# An antibody Fv against an actinomycete glyoxalase-like protein

The target is a glyoxalase-like domain-containing protein from Actinomycetes: MTHRPFATYVTGTTDEYRLDVVNDPEVDTPQTVVYFTARDIDAACRQAQRLLDAVDGPADRFGELYVHDGDGTALYCDTIHLPA

The starting Fv is: VH: EVQLLESGGGLVQPGGSLRLSCAASGFTFSDYTMSWVRQAPGKGLEWVSSILPGRDITYYADSVKGRFTISRDNSKNTLYLQMNSLRAEDTAVYYCARLPNYSYYDYDEEPVWGQGTTVTVSS VL: QAVLTQPASLSASPGASASLTCTLRSGISVGYHPIYWYQQKPGSPPQYLLRYHSDSYKQQGSGVPSRFSGSKDASANAGILLISGLQSEDEADYYCMIKHHVRFVFGGGTKLTVL

Predicted structure:
Amino acid sequence: MTHRPFATYVTGTTDEYRLDVVNDPEVDTPQTVVYFTARDIDAACRQAQRLLDAVDGPADRFGELYVHDGDGTALYCDTIHLPA
Amino acid sequence: EVQLLESGGGLVQPGGSLRLSCAASGFTFSDYTMSWVRQAPGKGLEWVSSILPGRDITYYADSVKGRFTISRDNSKNTLYLQMNSLRAEDTAVYYCARLPNYSYYDYDEEPVWGQGTTVTVSS
Amino acid sequence: QAVLTQPASLSASPGASASLTCTLRSGISVGYHPIYWYQQKPGSPPQYLLRYHSDSYKQQGSGVPSRFSGSKDASANAGILLISGLQSEDEADYYCMIKHHVRFVFGGGTKLTVL
């Protein structure tokens, strides 16, 4: 297995993810927050993409994906963009 | 060794234009988000713009939006900043930087900075 | 309100410790943001020191002495750079950075003087 910093914090089957949908980057509070589970970060990114595509909002909206650890902190995983 | 080398700075009058370049080496340039960060004399660091890998997605600070254009040529491992309608407040040292893009692969990579190129906008 | 707030200056004696804070504005939780720290000396570009997100997810920059460390104070919504065993060469400007909504944001910087 290739060593990656994220692999030591993501279990792949039980982790909770949070997607923040941001319509306006000048506003701190996300427009929509979605919690979901996924088997690994690749599956989480695919689900986040589907959720971002489906949420009502401007064409330049984006998502910010976080994985939660067991202590109430979260690790920023990725920024999710709509297809060009 | 990862290196970023800026060029293209100089003295220009208000309303003028300059194009900055940043030559990158020592990493797979096309895989990384690349950024410009500036520092006015005696002031702090200010993020200016970023360009994402492979998607041609760009972001700008409000202070430069509409006047500056970030671009990249992955075949030449070169990052660009086209600066138009320059103002006195754009006077700064401009740094090329590989800042974390928060993708899974980039979380392990240290941020890297160039040496900077100086832009002076003065009458 | 600025996204990141740092005190403008801080003084400490050689051999002592300095605790530099980077406070996020109330709409942004420090618990969700890796905090990046940079050192800058006059006439030079910023140099990466370290990143701190949690004890399980942190990184010391290459060649950075172990007397530099990061932490967070959740009750103050702040990242902290601790410099122990201060040396005269630690006199510099220190910046924190986060990524917030596709943008990189720097604090205003702290000038550390070692007396």

Heavy- and light-chain residues carry the prefixes H: and L:, and target residues have none. Numbering is sequential along each chain. Every structure and every effect on binding described here comes from computation rather than experiment.

The site is mostly strands and loops. In the starting model, CDR-L3 sits among V22, the P25 to D28 loop, F62 and E64. CDR-L1 reaches R18, D28 and Y66, while CDR-L2 meets Y9, A74 and L75. On the heavy side, CDR-H3 lies against R4, P5, F6 and Y76, and CDR-H2 covers H81.

## The heavy-chain loops and the edge of CDR-L1

Changing L to N at position H:52, in CDR-H2, leaves predicted binding about the same. The leucine rests against H81, whereas the polar asparagine finds no steady partner. H:I57 and H:Y59 also hold H81, which may make the leucine dispensable. The starting design remains the current lead.

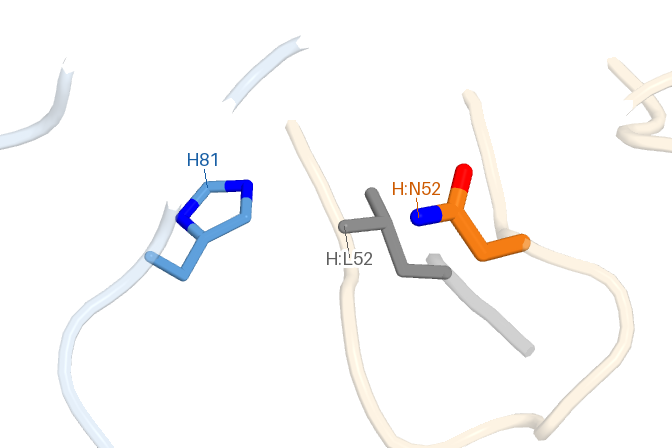
L to N at position H:52 beside H81, with the old side chain gray, the new one orange and the target blue. Only one of the repeated predictions is pictured each time, with dashes for its possible hydrogen bonds; some don't hold up in repeat predictions, and the text doesn't count them.

In CDR-H3, Y to T at position H:107 also comes out level in the prediction. The ring's contact with F6 gives way to a threonine contact with P5, and L:S56 loses its backbone hydrogen bond to Y9. The tyrosine stays.

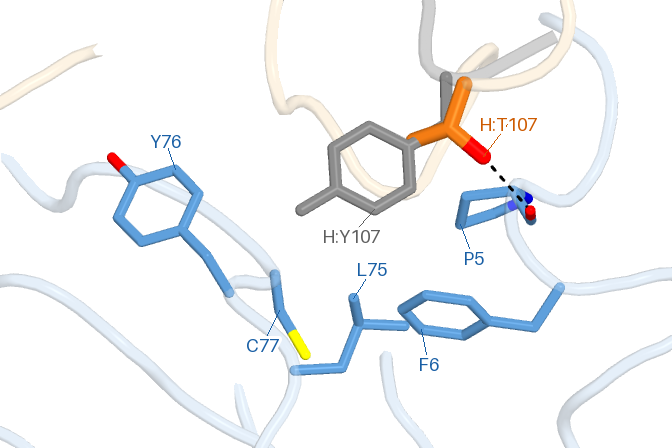
Y to T at position H:107, with P5, F6 and L75 to C77.

With G to K at position L:27, in CDR-L1, expected binding hardly moves. Glycine only grazes D28, while lysine lies along D28 and T29. It forms no salt bridge despite the nearby acid, and the mutation is not kept.

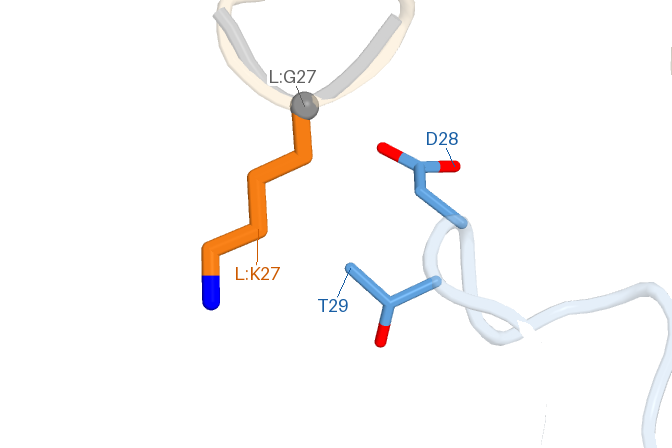
G to K at position L:27, with D28 and T29.

The mutant with Y to D at position H:104, in CDR-H3, is predicted to bind far worse. The tyrosine leans on R4, so an acid might seem a natural partner, but the mutant cannot be placed reliably on the target. With no trustworthy contacts to inspect, the cause remains open.

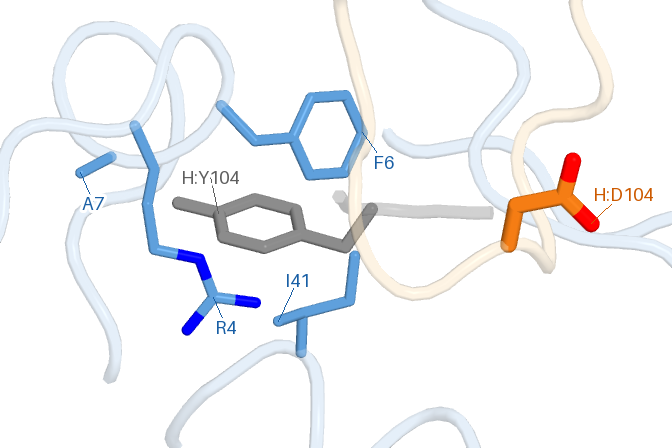
Y to D at position H:104, overlaid on the earlier design's pose, with R4, F6, A7 and I41.

Y to T at position H:104 is expected to bind about as well as the current lead, which stays in place. Threonine touches F6 and Y76 instead of R4. Elsewhere, L:K99 gains a hydrogen bond to Y76 and L:S56 loses its bond to Y9. Since the ring is dispensable here, aspartate's trouble may be its charge.

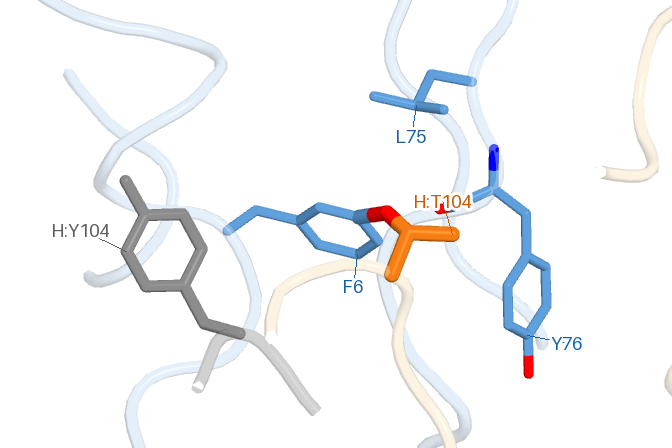
Y to T at position H:104, with the old binder overlaid on the new pose near F6, L75 and Y76.

## CDR-L3 between V22 and F62

H to W at position L:101 comes out ahead in the prediction and becomes the current lead. Histidine contacts V22, P25 and F62, with hydrogen bonds to E64 and the backbones of V27 and D28. Tryptophan keeps only the V27 bond but extends the packing to D20, D28, P30 and E64. The broad indole probably fills this partly nonpolar surface well enough to repay the lost bonds.

Other loops adjust too. L:Y32 gains a hydrogen bond to H68, and L:Y57 bonds to D69 and touches T73. Meanwhile H:Y104 leaves R4, L:H53 leaves L75, and L:S56 loses its bond to Y9.

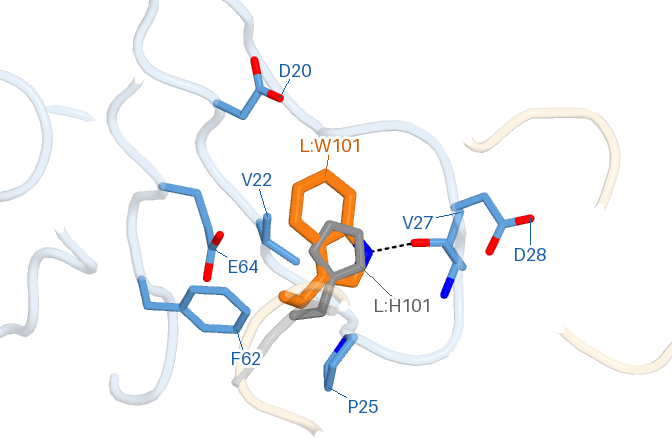
H to W at position L:101, among D20, V22, P25, V27, D28, F62 and E64.

## The Y76 strand and the D28 loop

S to D at position H:103, in CDR-H3, is predicted to bind better and is carried forward. Serine only brushes F6, Y76 and C77. Aspartate settles against L75 and Y76, bonding to the Y76 backbone through both its main chain and its side chain. H:Y104 adds another backbone bond to Y76, and H:Y102 gains C77 and D78. The carboxylate plausibly pins the loop so that it pairs with the target strand.

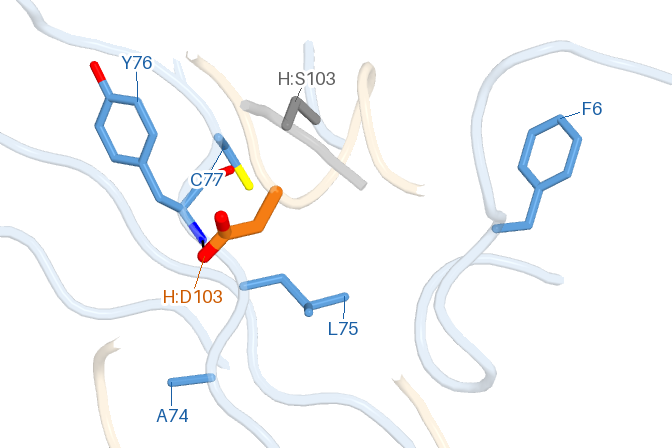
S to D at position H:103, with F6 and A74 to C77.

I to Y at position L:28, in CDR-L1, falls far behind in the prediction. Isoleucine sits against the target's D28, and the tyrosine mutant yields no dependable binding arrangement. The larger ring may not fit, though no contacts are available to confirm that.

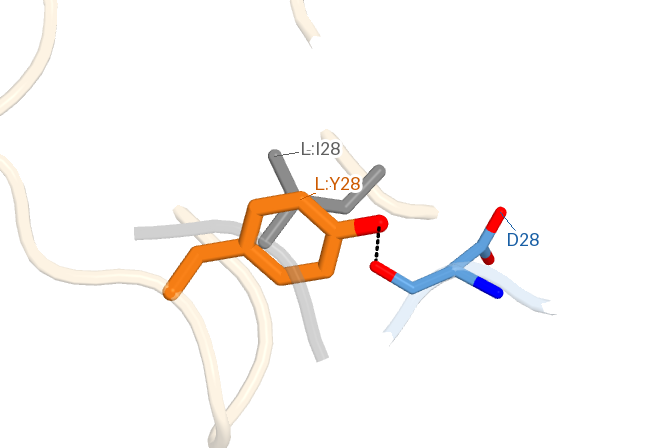
I to Y at position L:28, next to the target's D28.

Back in CDR-H3, the mutant with N to W at position H:101 is expected to be a stronger binder and takes over as the current lead. Asparagine scarcely reaches Y76, whereas tryptophan both packs against it and hydrogen-bonds to it. An indole offers a flat face and an NH donor, which seem well matched to a tyrosine. In CDR-L3, L:R103 gains a bond to the P25 backbone, while L:V102 loses a backbone bond to E64.

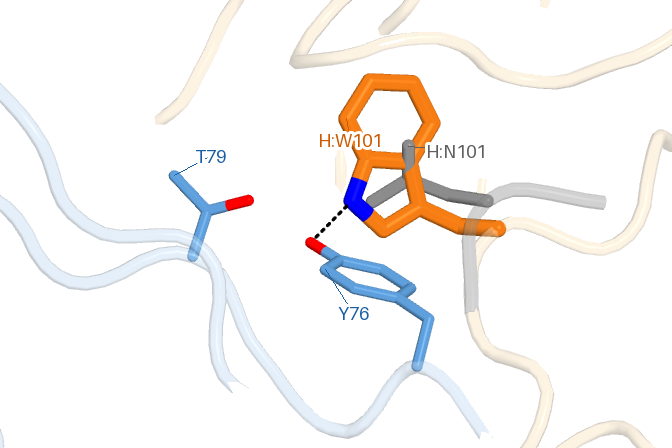
N to W at position H:101, with Y76 and T79.

## Around R18 and the T73 to Y76 stretch

Predicted binding is essentially unchanged by Y to Q at position L:32, in CDR-L1. Tyrosine bonds to R18 and H68 and lies against R18, Y66 and A74. Glutamine keeps the Y66 contact and bonds to D20, while L:R103 loses its P25 bond. The new polar partner may offset the losses, but the current lead keeps tyrosine.

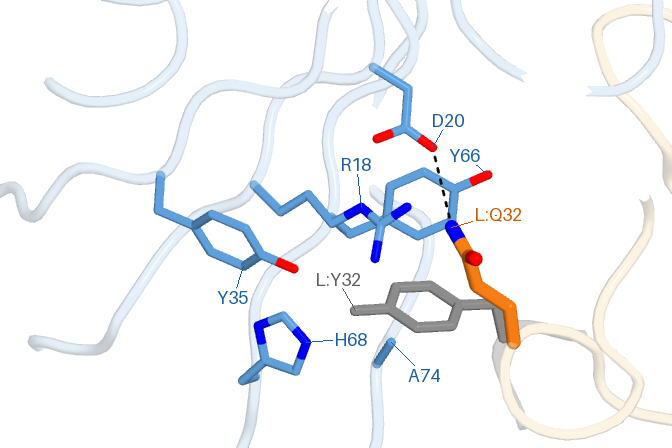
Y to Q at position L:32, with R18, D20, Y35, Y66, H68 and A74.

D to Y at position H:103 gives what is expected to be a much weaker binder. The tyrosine touches L75 but gives up the packing and both hydrogen bonds with Y76. H:Y102 loses C77, and CDR-L2 loosens its hold on T73, suggesting that the bulky ring disturbs the fit along the strand.

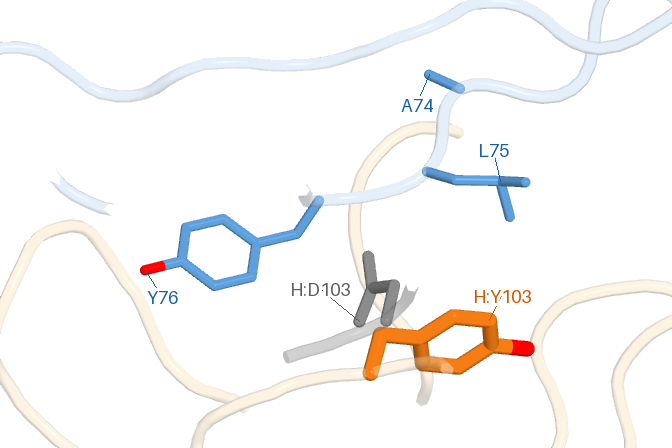
D to Y at position H:103, with A74, L75 and Y76.

The reversion, D to S at position H:103, is predicted to bind far worse than the current lead. Serine now retains the packing on L75 and Y76 and the main-chain pairing. Only the side-chain bond to the Y76 backbone disappears, which points to that bond as an important part of what aspartate supplies.

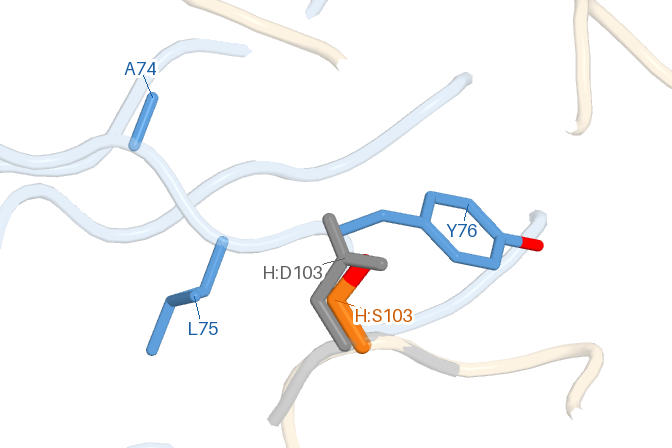
D to S at position H:103, with A74, L75 and Y76.

In CDR-L2, S to N at position L:54 makes little difference to the prediction and is not adopted. Both small polar residues hydrogen-bond to T73. That seems sufficient, even though positions L:53 and L:54 no longer pack against it.

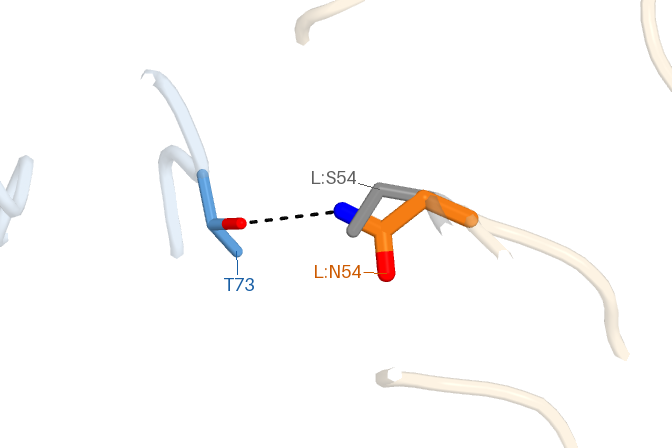
S to N at position L:54, beside T73.

D to G at position H:103 comes out far behind in the prediction. Glycine loses the hydrogen bonds and only skims Y76. H:Y102 lets go of Y76 and C77, and H:Y104 of V67, although H:I57 regains contact with H81. With no anchoring side chain and a freer backbone, the loop probably sits less securely.

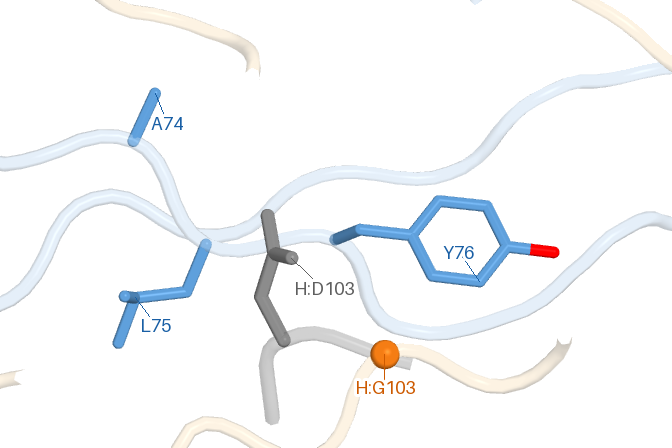
D to G at position H:103, with A74, L75 and Y76.

## Along CDR-L3 and CDR-H3

V to Y at position L:102, in CDR-L3, is roughly a tie in the prediction. Valine touches T79, while tyrosine reaches P25 and F62 instead. One patch of packing apparently substitutes for the other, and valine stays.

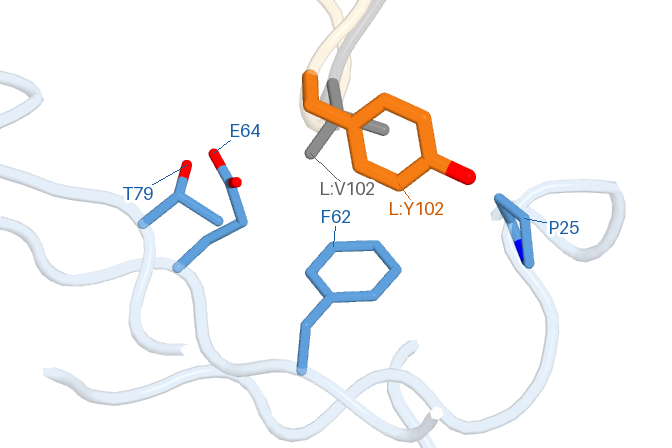
V to Y at position L:102, with P25, F62, E64 and T79.

Expected binding holds steady with Y to F at position H:107, so the current lead is unchanged. By this stage the tyrosine rests on Y9. Phenylalanine, lacking the hydroxyl, makes no lasting contact, and L:W101 loses its bond to the V27 backbone. Neither interaction appears essential.

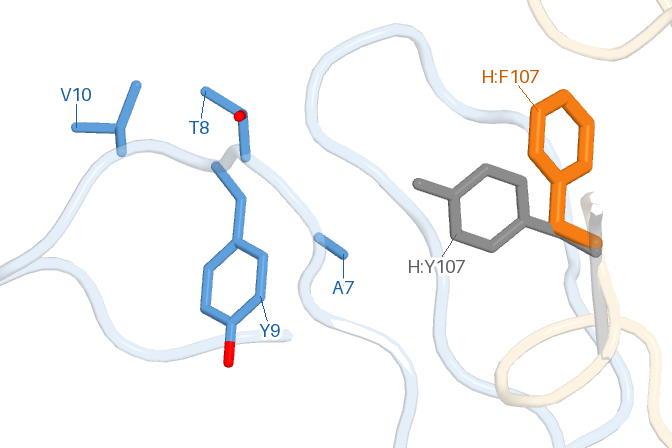
Y to F at position H:107, with A7, T8, Y9 and V10.

D to N at position H:103 is predicted to bind much worse. Asparagine still touches Y76 but makes neither hydrogen bond and leaves L75. H:Y102 loses Y76 and C77, and L:S54 its bond to T73, while H:I57 picks up H81. Because asparagine is almost the same size as aspartate, the likely difference is the charged carboxylate, a stronger acceptor for a backbone NH.

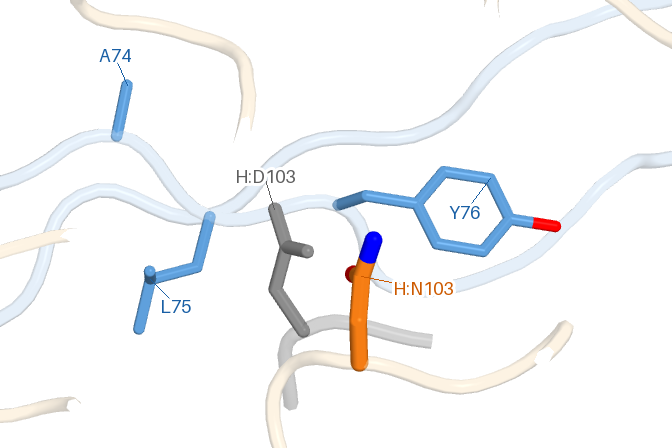
D to N at position H:103, with A74, L75 and Y76.

## The whole interface

The best design combines H to W at position L:101, S to D at position H:103 and N to W at position H:101. It is predicted to bind far better than the starting Fv, and its interface is modelled with confidence.

Its sequence is: VH: EVQLLESGGGLVQPGGSLRLSCAASGFTFSDYTMSWVRQAPGKGLEWVSSILPGRDITYYADSVKGRFTISRDNSKNTLYLQMNSLRAEDTAVYYCARLPWYDYYDYDEEPVWGQGTTVTVSS VL: QAVLTQPASLSASPGASASLTCTLRSGISVGYHPIYWYQQKPGSPPQYLLRYHSDSYKQQGSGVPSRFSGSKDASANAGILLISGLQSEDEADYYCMIKHWVRFVFGGGTKLTVL

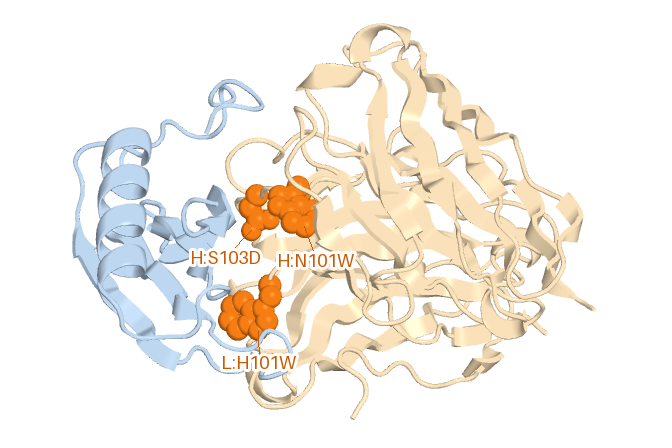
The final complex, with the target pale blue, the binder pale orange and the side chains that differ from the start as orange spheres.

The predictions favor a binder that holds two regions of this target. One is the surface around V22, P25, P30 and F62, where a broad tryptophan at L:101 does better than a histidine with more hydrogen bonds. The other is the strand at Y76, which favors tryptophan at H:101 against Y76 and aspartate at H:103 bonded to its backbone. The flanking H:Y102 and H:Y104 extend the packing to C77, D78, Y9, I41 and V67. Salt bridges from L:R25 to D28, L:K99 to E64 and L:R103 to E26 complement the target's acids, though their contributions are untested.

The clearest thing to avoid is replacing H:D103, since tyrosine, serine, glycine and even asparagine are all predicted to bind far worse. The predictions also disfavor aspartate at H:104 and tyrosine at L:28. Positions H:52, H:107, L:27, L:32, L:54 and L:102 tolerate the substitutions tried, with no predicted gain from any of them.